Biochemist: What surface does this nanobody cover on its target, an HTH cro/C1-type domain-containing protein? Both chains are numbered sequentially, with no antibody scheme.

The target is: MTNNLKVLRAIKNISQEELAKQISVSRQTINAMEKGKYVPSTVLALKLARYFEKPVEEIFSLETED

The starting nanobody is: DVQLVESGGGLVQAGGSLRLSCAASGFTLSKSINYWGRQAPGKGREWVSFINARGNFIAYASSVKGRFTISRDNAKNTLYLQMNNLKPEDTALYYCAKGDEDDDDDSWSWGQGTQVTVSS

The predicted pose of the binder on its target:
């Protein structure tokens, strides 16, 4: 699974720590998601969609192996 | 070494068009996030357009949406910005940048920029 979190953070001009605070997770969780090492829960993905005001499909994309 | 070289700037009348190019070397554009930014005299930097590594996510600043088009030629390792219906407010130094999705910090590499001047 790939993601656009780094682009979306850059558009809002916020750090991983600032995003972590907004979503109520650790900065380490944000970093692991951006590197593709952590697959978010449905709830977490929906919180990100609400915060960025984007459909989940614009934030996360499936890969062939998923 | 990572290098980004912008070209295609110049003086143009309002309503005109320009196509900016960003030649990349030392890395593959399609394996990184790419964007165009600009800085007007006496103002801070602002983003203009982003394209992700896969090319399936593109974003535009509201001030340029519908007038500017970002594109990438992977065979030439070159990023483009087609600018149509240019306005005096578009006058700025335009620069391209790249960022890696796997990078632990928010570092970006960017070029020195190309000047775009739009006369009324």
């Amino acid at each position: 699974m790939t993601n656009n979190l780094k682009v979306l953070r850059a558009i809002k001009n916020i750090s991983q720590e600032e995003l972590a605070k907004q979503i109520s997770v650790s900065r380490q969780t944000i970093n692991a998601m951006e590197k593709g090492k952590y697959v978010p829960s449905t709830v977490l993905a929906l919180k990100l969609a609400r915060y960025f005001e984007k459909p989940v499909e614009e934030i996360f994309s499936l890969e062939t192996e998923d | 070494d990572v290098q980004l070289v912008e070209s295609g700037g110049g003086l143009v009348q309002a309503g005109g068009s320009l196509r900016l190019s960003c030649a990349a070397s030392g890395f593959t554009l399609s394996k990184s996030i790419n964007y165009w930014g600009r800085q007007a005299p006496g103002k801070g930097r602002e983003w203009v357009s982003f394209i992700n590594a896969r090319g399936n996510f593109i974003a535009y600043a509201s001030s340029v949406k519908g007038r500017f088009t970002i594109s990438r030629d992977n065979a030439k390792n070159t990023l483009y910005l087609q600018m149509n219906n240019l306005k005096p407010e578009d006058t700025a130094l335009y620069y391209c940048a790249k960022g890696d999705e796997d990078d632990d910090d928010d570092s970006w590499s960017w070029g020195q920029g190309t000047q775009v001047t739009v006369s009324s």

Structural biologist: Mainly the first helix and its surroundings. The target's Val7, Ala10 and Ile11 form a hydrophobic patch, covered by the binder's Ile33, Trp47, Phe50 and Phe57. Nearby, the target's Lys6, Arg9 and Lys35 face an acidic CDR3. All structures here, and all verdicts on whether binding rises, falls or holds, are computed rather than measured.

Biochemist: With that nanobody as the parent sequence, what does G55N in CDR2 do?

Structural biologist: It is computed to be favorable and is carried forward. Gly55 has no stable contact, whereas Asn55 hydrogen-bonds to the target's Thr2 and Asn4. An amide can both donate and accept hydrogen bonds, which probably suits this polar loop. The binder's Asn52 also gains a bond to the target's Asn3 backbone, while its Asp100 loses a backbone bond to target Lys6.

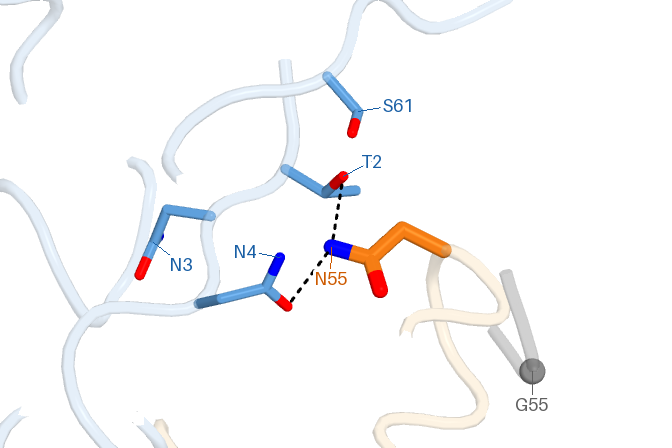
G55N near target Thr2, Asn3, Asn4 and Ser61, with the old binder laid onto the new pose, the old residue gray, the new orange and the target blue. In every panel, a dashed line is a polar contact in that particular model; the text follows the consensus of the predictions, so the two can differ.

Biochemist: What about D100S+D104E in CDR3?

Structural biologist: That design is predicted to bind worse. In the parent sequence, Asp100 only grazes the target's Lys6, and Asp104 forms a salt bridge with its Lys35. The new complex cannot be modelled reliably, and neither substitution can be blamed individually.

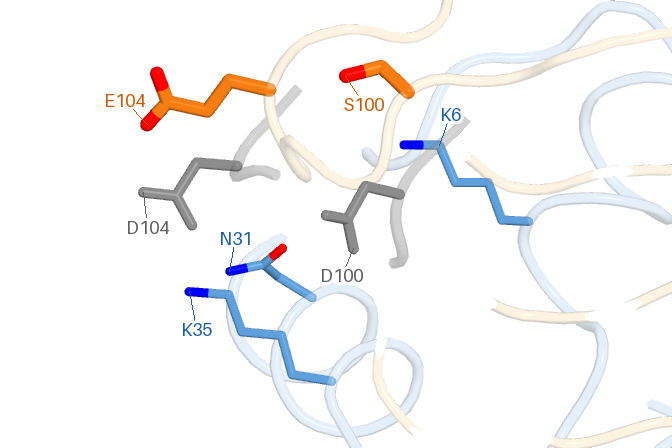
D100S+D104E with target Lys6, Asn31 and Lys35.

Biochemist: And D100W alone?

Structural biologist: It is expected to hurt. A small acid at the edge of the target's Lys6 becomes a bulky, neutral ring. Lost charge or crowding could be responsible, but there is no dependable structure to check.

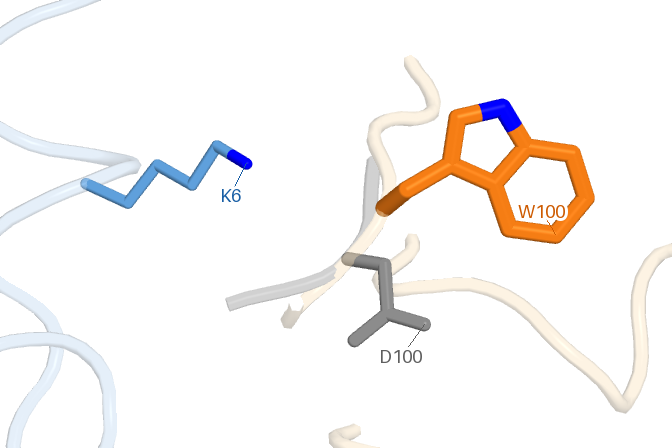
D100W beside target Lys6.

Biochemist: How does D103G fare, further along that loop?

Structural biologist: It is computed to be unfavorable. Asp103 only brushes the target's Asn31 and Lys35, and the glycine design's placement is uncertain. Glycine removes a charge near a basic surface and loosens the backbone, either of which might matter.

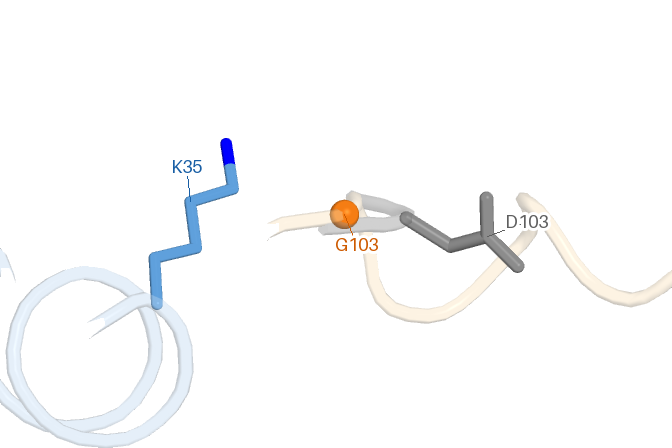
D103G near target Lys35.

Biochemist: Suppose two CDR3 acids become amides, E101Q+D106N?

Structural biologist: Predicted binding is about the same, so the parent sequence stays. Gln101 hydrogen-bonds to the target's Asn3 backbone, where Glu101 makes only glancing contact. Asn106 gives up the salt bridge from Asp106 to target Arg9, but the binder's Asp105 takes it over, and its Asp100 regains the backbone bond to target Lys6. Neighboring acids seem able to cover for each other here.

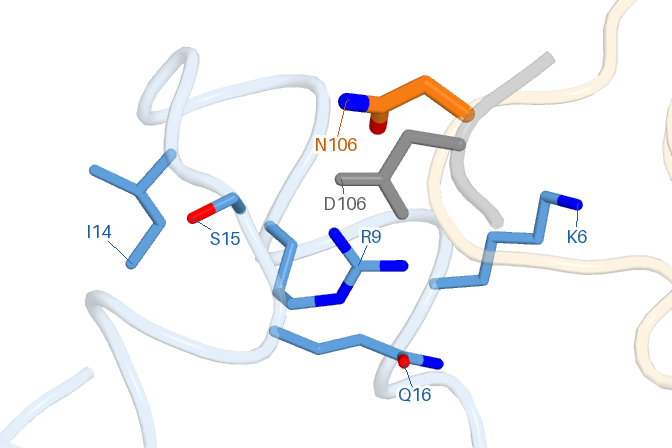
D106N with target Lys6, Arg9, Ile14, Ser15 and Gln16.

Biochemist: What comes of A59V in CDR2?

Structural biologist: It is computed to be neutral and is not kept. Valine, like alanine, hardly reaches the target's Ile11. Elsewhere, the binder's Arg54 settles against target Thr2, while its Asn55 loses its hydrogen bonds and its Asn52 releases the target's Asn3 backbone.

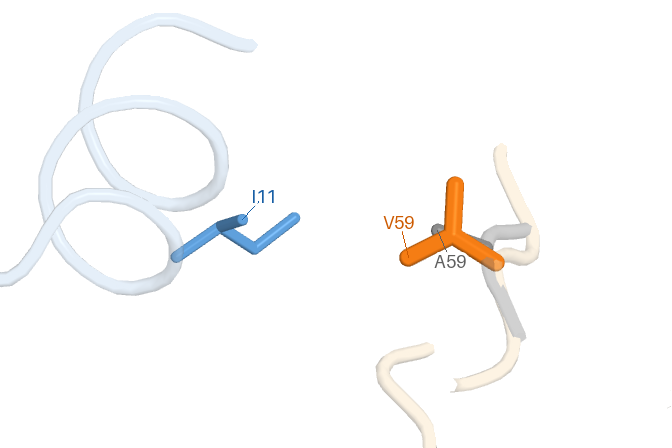
A59V beside target Ile11.

Biochemist: And G99D, near the start of CDR3?

Structural biologist: This design is predicted to bind better and becomes the parent sequence. Gly99 scarcely meets the target's Lys6, but Asp99 lies against it and forms a salt bridge. The binder's Asn52 also gains contact with target Val7. These gains apparently outweigh losing the bridge from binder Asp104 to target Lys35 and the packing of binder Trp108 against Lys6.

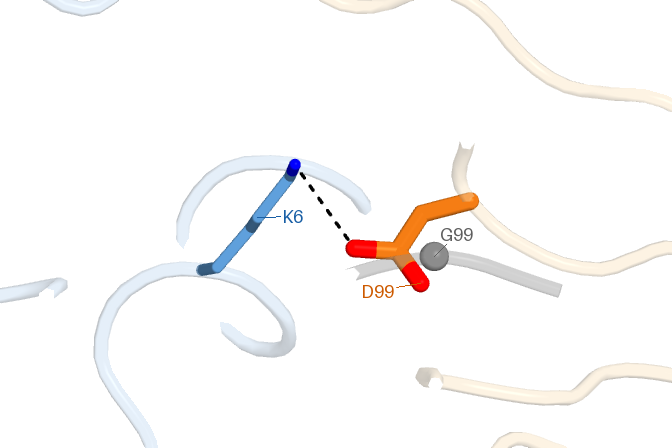
G99D beside target Lys6.

Biochemist: What if that position takes leucine, D99L?

Structural biologist: That is expected to hurt a great deal. Leucine still rests against the target's Lys6 but cannot pair with its charge. The binder's Asp100 and Asp103 gain backbone bonds to that lysine, while CDR2 loses bonds to target Asn3 and Asn4. Packing alone seems a poor replacement for the salt bridge.

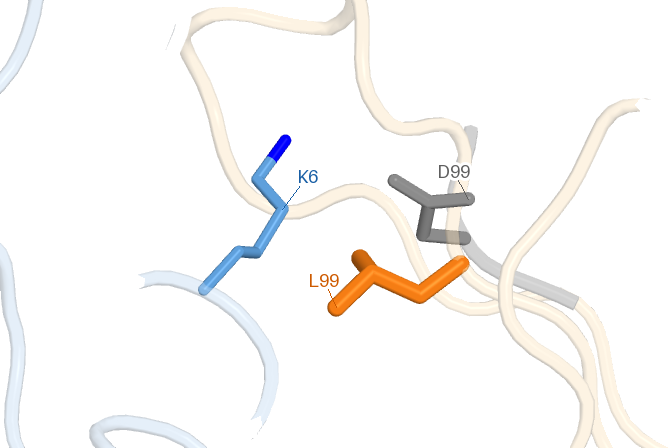
D99L beside target Lys6.

Biochemist: And something small and polar, D99S?

Structural biologist: It is computed to be strongly unfavorable. No trustworthy arrangement emerges, but a neutral hydroxyl cannot reproduce the salt bridge to target Lys6. Together with leucine, this suggests that the charge matters, and Asp99 stays.

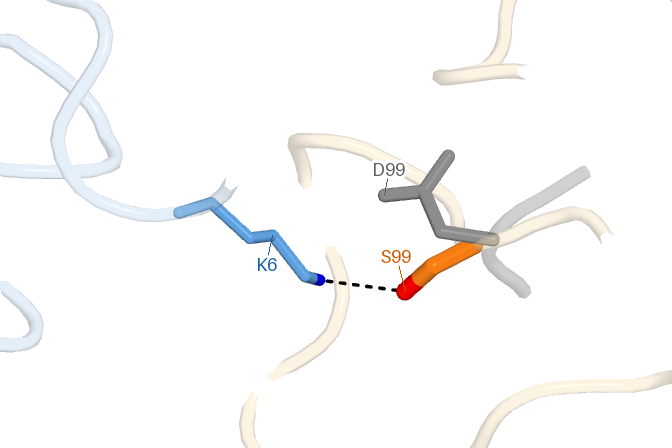
D99S with target Lys6.

Biochemist: How about N34M+F57Y, in CDR1 and CDR2?

Structural biologist: The pair is expected to help, and both join the parent sequence. Tyr57 keeps the ring contacts of Phe57 with the target's Asn4 and Val7, and adds packing and a hydrogen bond to its Glu58. The binder's Trp108 returns to target Lys6, while its Ile33 leaves that lysine and its Asn52 leaves Val7. Neither Asn34 nor Met34 touches the target consistently. The new hydroxyl is a plausible explanation, but an indirect contribution from methionine cannot be excluded.

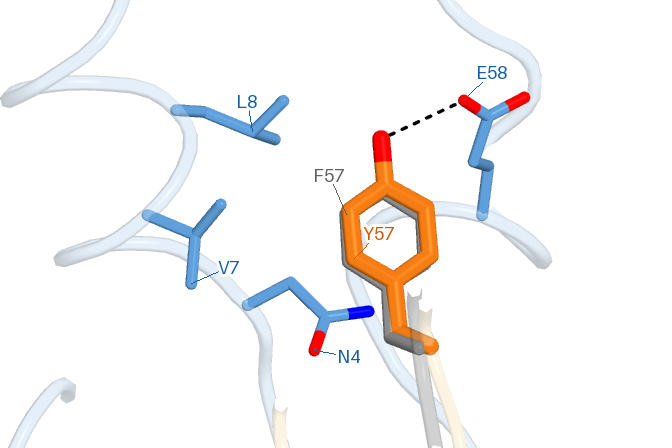
F57Y with target Asn4, Val7, Leu8 and Glu58.

Biochemist: What does N55S do in this background?

Structural biologist: The design is predicted to bind much worse. Asn55 sits against the target's Thr2 and hydrogen-bonds to Thr2 and Asn4, whereas serine makes no lasting contact, probably because it is too short. The binder's Asn52 also loses its bond to the target's Asn3 backbone.

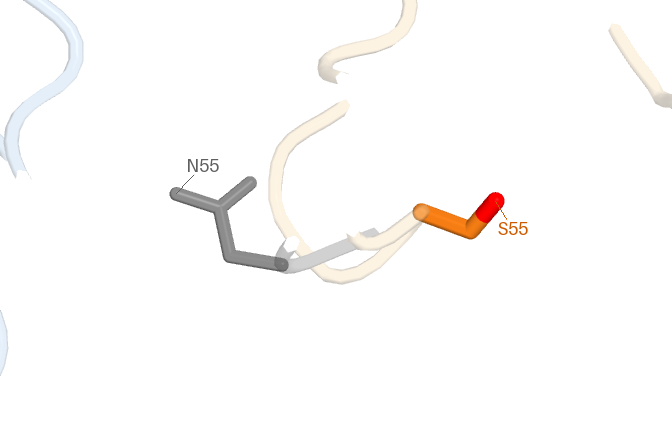
N55S, with the old binder laid onto the new pose.

Biochemist: And two leucines in CDR2, N52L+Y57L?

Structural biologist: Together they are computed to be very unfavorable. In the parent sequence, Asn52 hydrogen-bonds to the target's Asn3 and Asn4, and Tyr57 to its Glu58. Leucine side chains cannot make such bonds, which may explain the drop, but the complex is too uncertain to read and the two effects are inseparable.

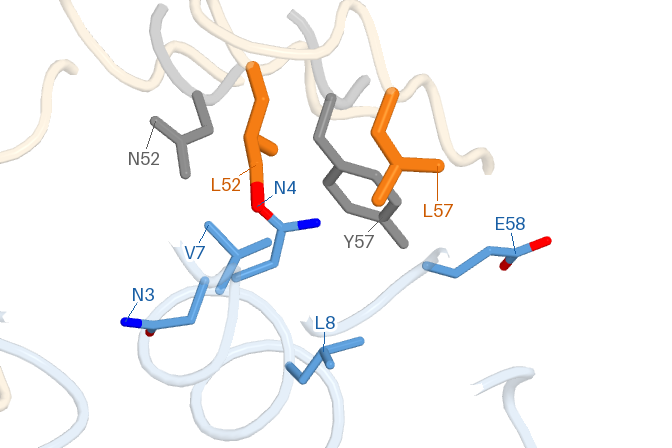
N52L+Y57L with target Asn3, Asn4, Val7, Leu8 and Glu58.

Biochemist: What about F50P+D105N, in CDR2 and CDR3?

Structural biologist: That combination is expected to hurt badly. Phe50 covers the target's Val7, Ala10 and Ile11; proline misses Ala10 and might also distort the binder's strand. Asp105, which in this parent sequence lies against target Gln16 and bonds to its backbone, becomes an asparagine that merely skims target Lys6 and Arg9. Either loss could dominate.

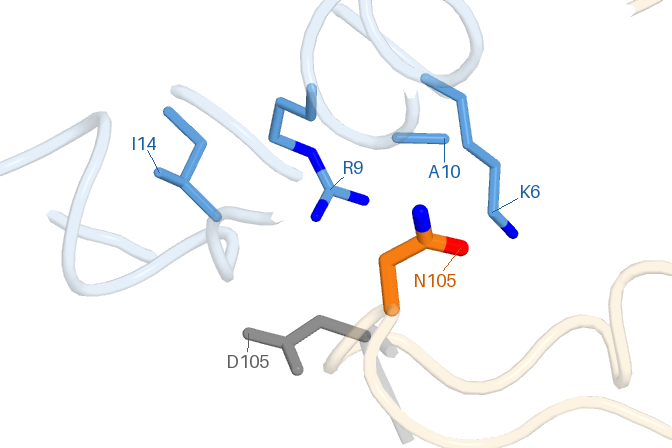
D105N near target Lys6, Arg9, Ala10 and Ile14, with the old binder laid onto the new pose.

Biochemist: How does R54K in CDR2 compare?

Structural biologist: It leaves predicted binding essentially unchanged and is not adopted. Both side chains are long and positive, and both only graze the target's Thr2.

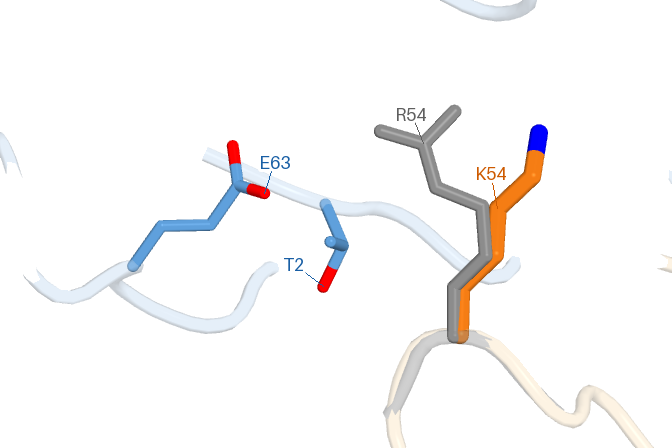
R54K with target Thr2 and Glu63.

Biochemist: And I33L+D99E, in CDR1 and CDR3?

Structural biologist: This design is predicted to bind worse, and the contacts do not explain why. Leu33 keeps the contact of Ile33 with the target's Val7 and adds its Lys6, while Glu99 retains both the packing and the salt bridge of Asp99 with that lysine.

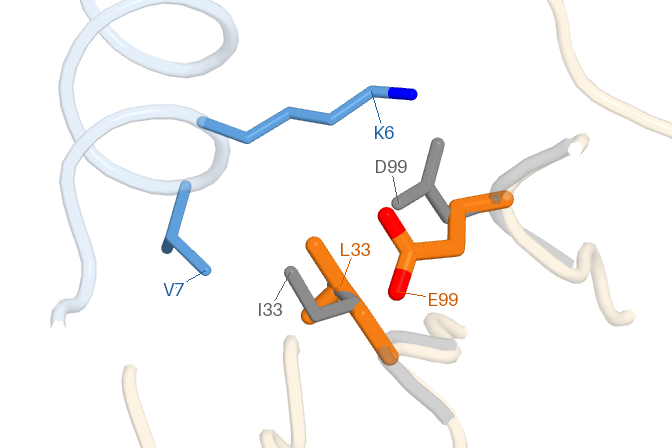
I33L+D99E with target Lys6 and Val7.

Biochemist: What happens with N55S+A59I, both in CDR2?

Structural biologist: The pair is computed to be unfavorable. Ser55 again lets go of the target's Thr2 and Asn4, and binder Asn52 loses its bond to target Asn3. Ile59, however, packs against the target's Ile11, which alanine hardly reaches, and binder Asp106 meets target Ser15. The drop is smaller than with N55S alone, so isoleucine may partly compensate.

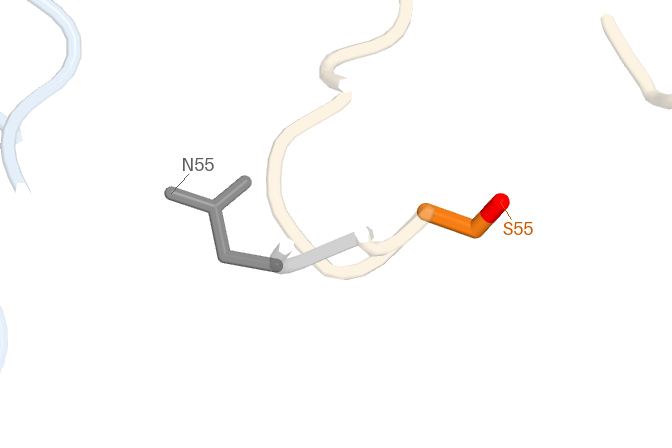
The N55S substitution of this design, with the old binder laid onto the new pose.

Biochemist: And going back to glycine, N55G?

Structural biologist: The reversion is expected to hurt, so Asn55 remains. Its contacts with the target's Thr2 and Asn4 vanish, along with the bond from binder Asn52 to the target's Asn3 backbone. Both glycine and serine cost that neighboring bond, suggesting that Asn55 helps position the loop.

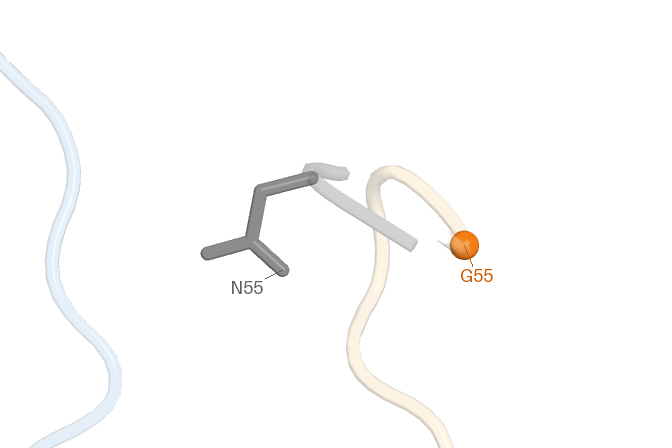
N55G, with the old binder laid onto the new pose.

Biochemist: What does K31N do in CDR1?

Structural biologist: It is computed to make little difference, and the parent sequence stands. Neither lysine nor asparagine holds a contact with the target from there.

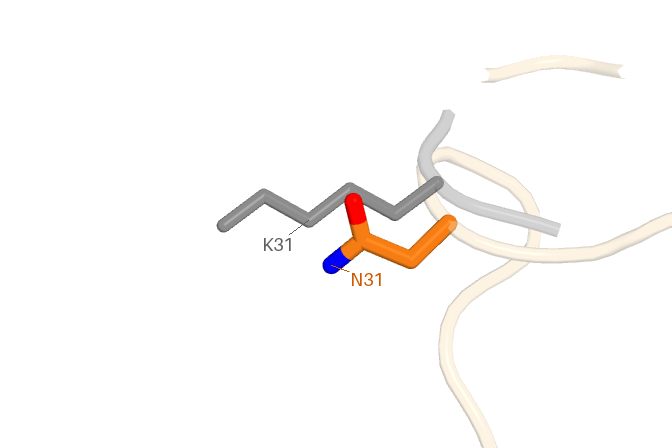
K31N in the binder.

Biochemist: And I33Y, in the same loop?

Structural biologist: That design is predicted to bind far worse. Ile33 rests against the target's Val7, and the tyrosine version cannot be placed with confidence. A large ring with a polar tip may not fit that hydrophobic spot.

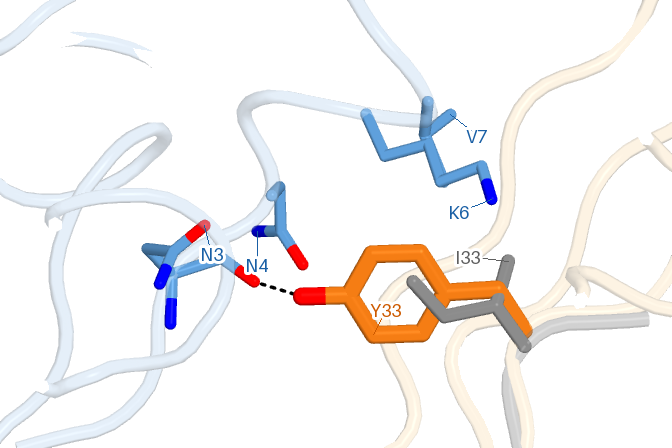
I33Y with target Asn3, Asn4, Lys6 and Val7.

Biochemist: Which design comes out best overall?

Structural biologist: The one carrying N34M+G55N+F57Y+G99D. It is predicted to bind far better than the starting nanobody, although confidence in its modelled interface is only moderate.

Its sequence is: DVQLVESGGGLVQAGGSLRLSCAASGFTLSKSIMYWGRQAPGKGREWVSFINARNNYIAYASSVKGRFTISRDNAKNTLYLQMNNLKPEDTALYYCAKDDEDDDDDSWSWGQGTQVTVSS

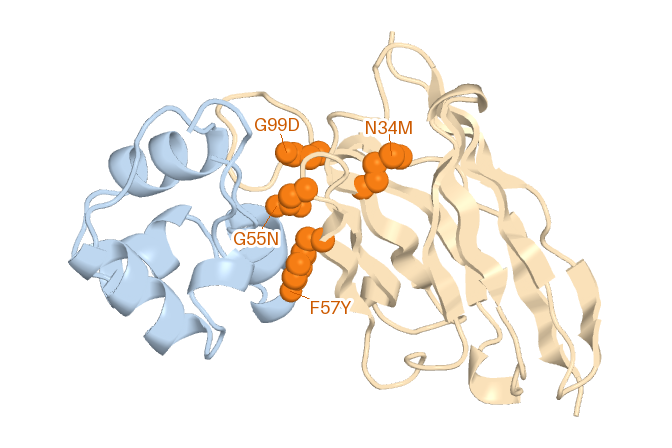
The whole final complex, with the target pale blue, the binder pale orange and side chains that differ from the start as orange spheres.

Biochemist: So what does this target want from a binder?

Structural biologist: The predictions favor a hydrophobic center with well-matched polar partners around it. The binder's Ile33, Trp47 and Phe50 cover the target's Val7, Ala10 and Ile11. In CDR2, amides at positions 52 and 55 hydrogen-bond to the target's loop from Thr2 to Asn4, and Tyr57, favored alongside Met34, offers a ring to target Val7 and a hydrogen bond to target Glu58. In CDR3, aspartate is the favored residue at position 99, pairing with the target's Lys6 as binder Trp108 packs against it. The binder's Asp103, Asp105 and Asp106 engage the target's Lys35, Gln16 and Arg9, respectively.

The predictions argue against a neutral residue at binder position 99, a shorter one at 55, tyrosine at 33, tryptophan at 100 and glycine at 103. Leucines at 52 and 57 and proline at 50 also look risky, though they appear only in paired substitutions. Positions 31, 54 and 59 tolerate the modest changes examined, with no predicted gain.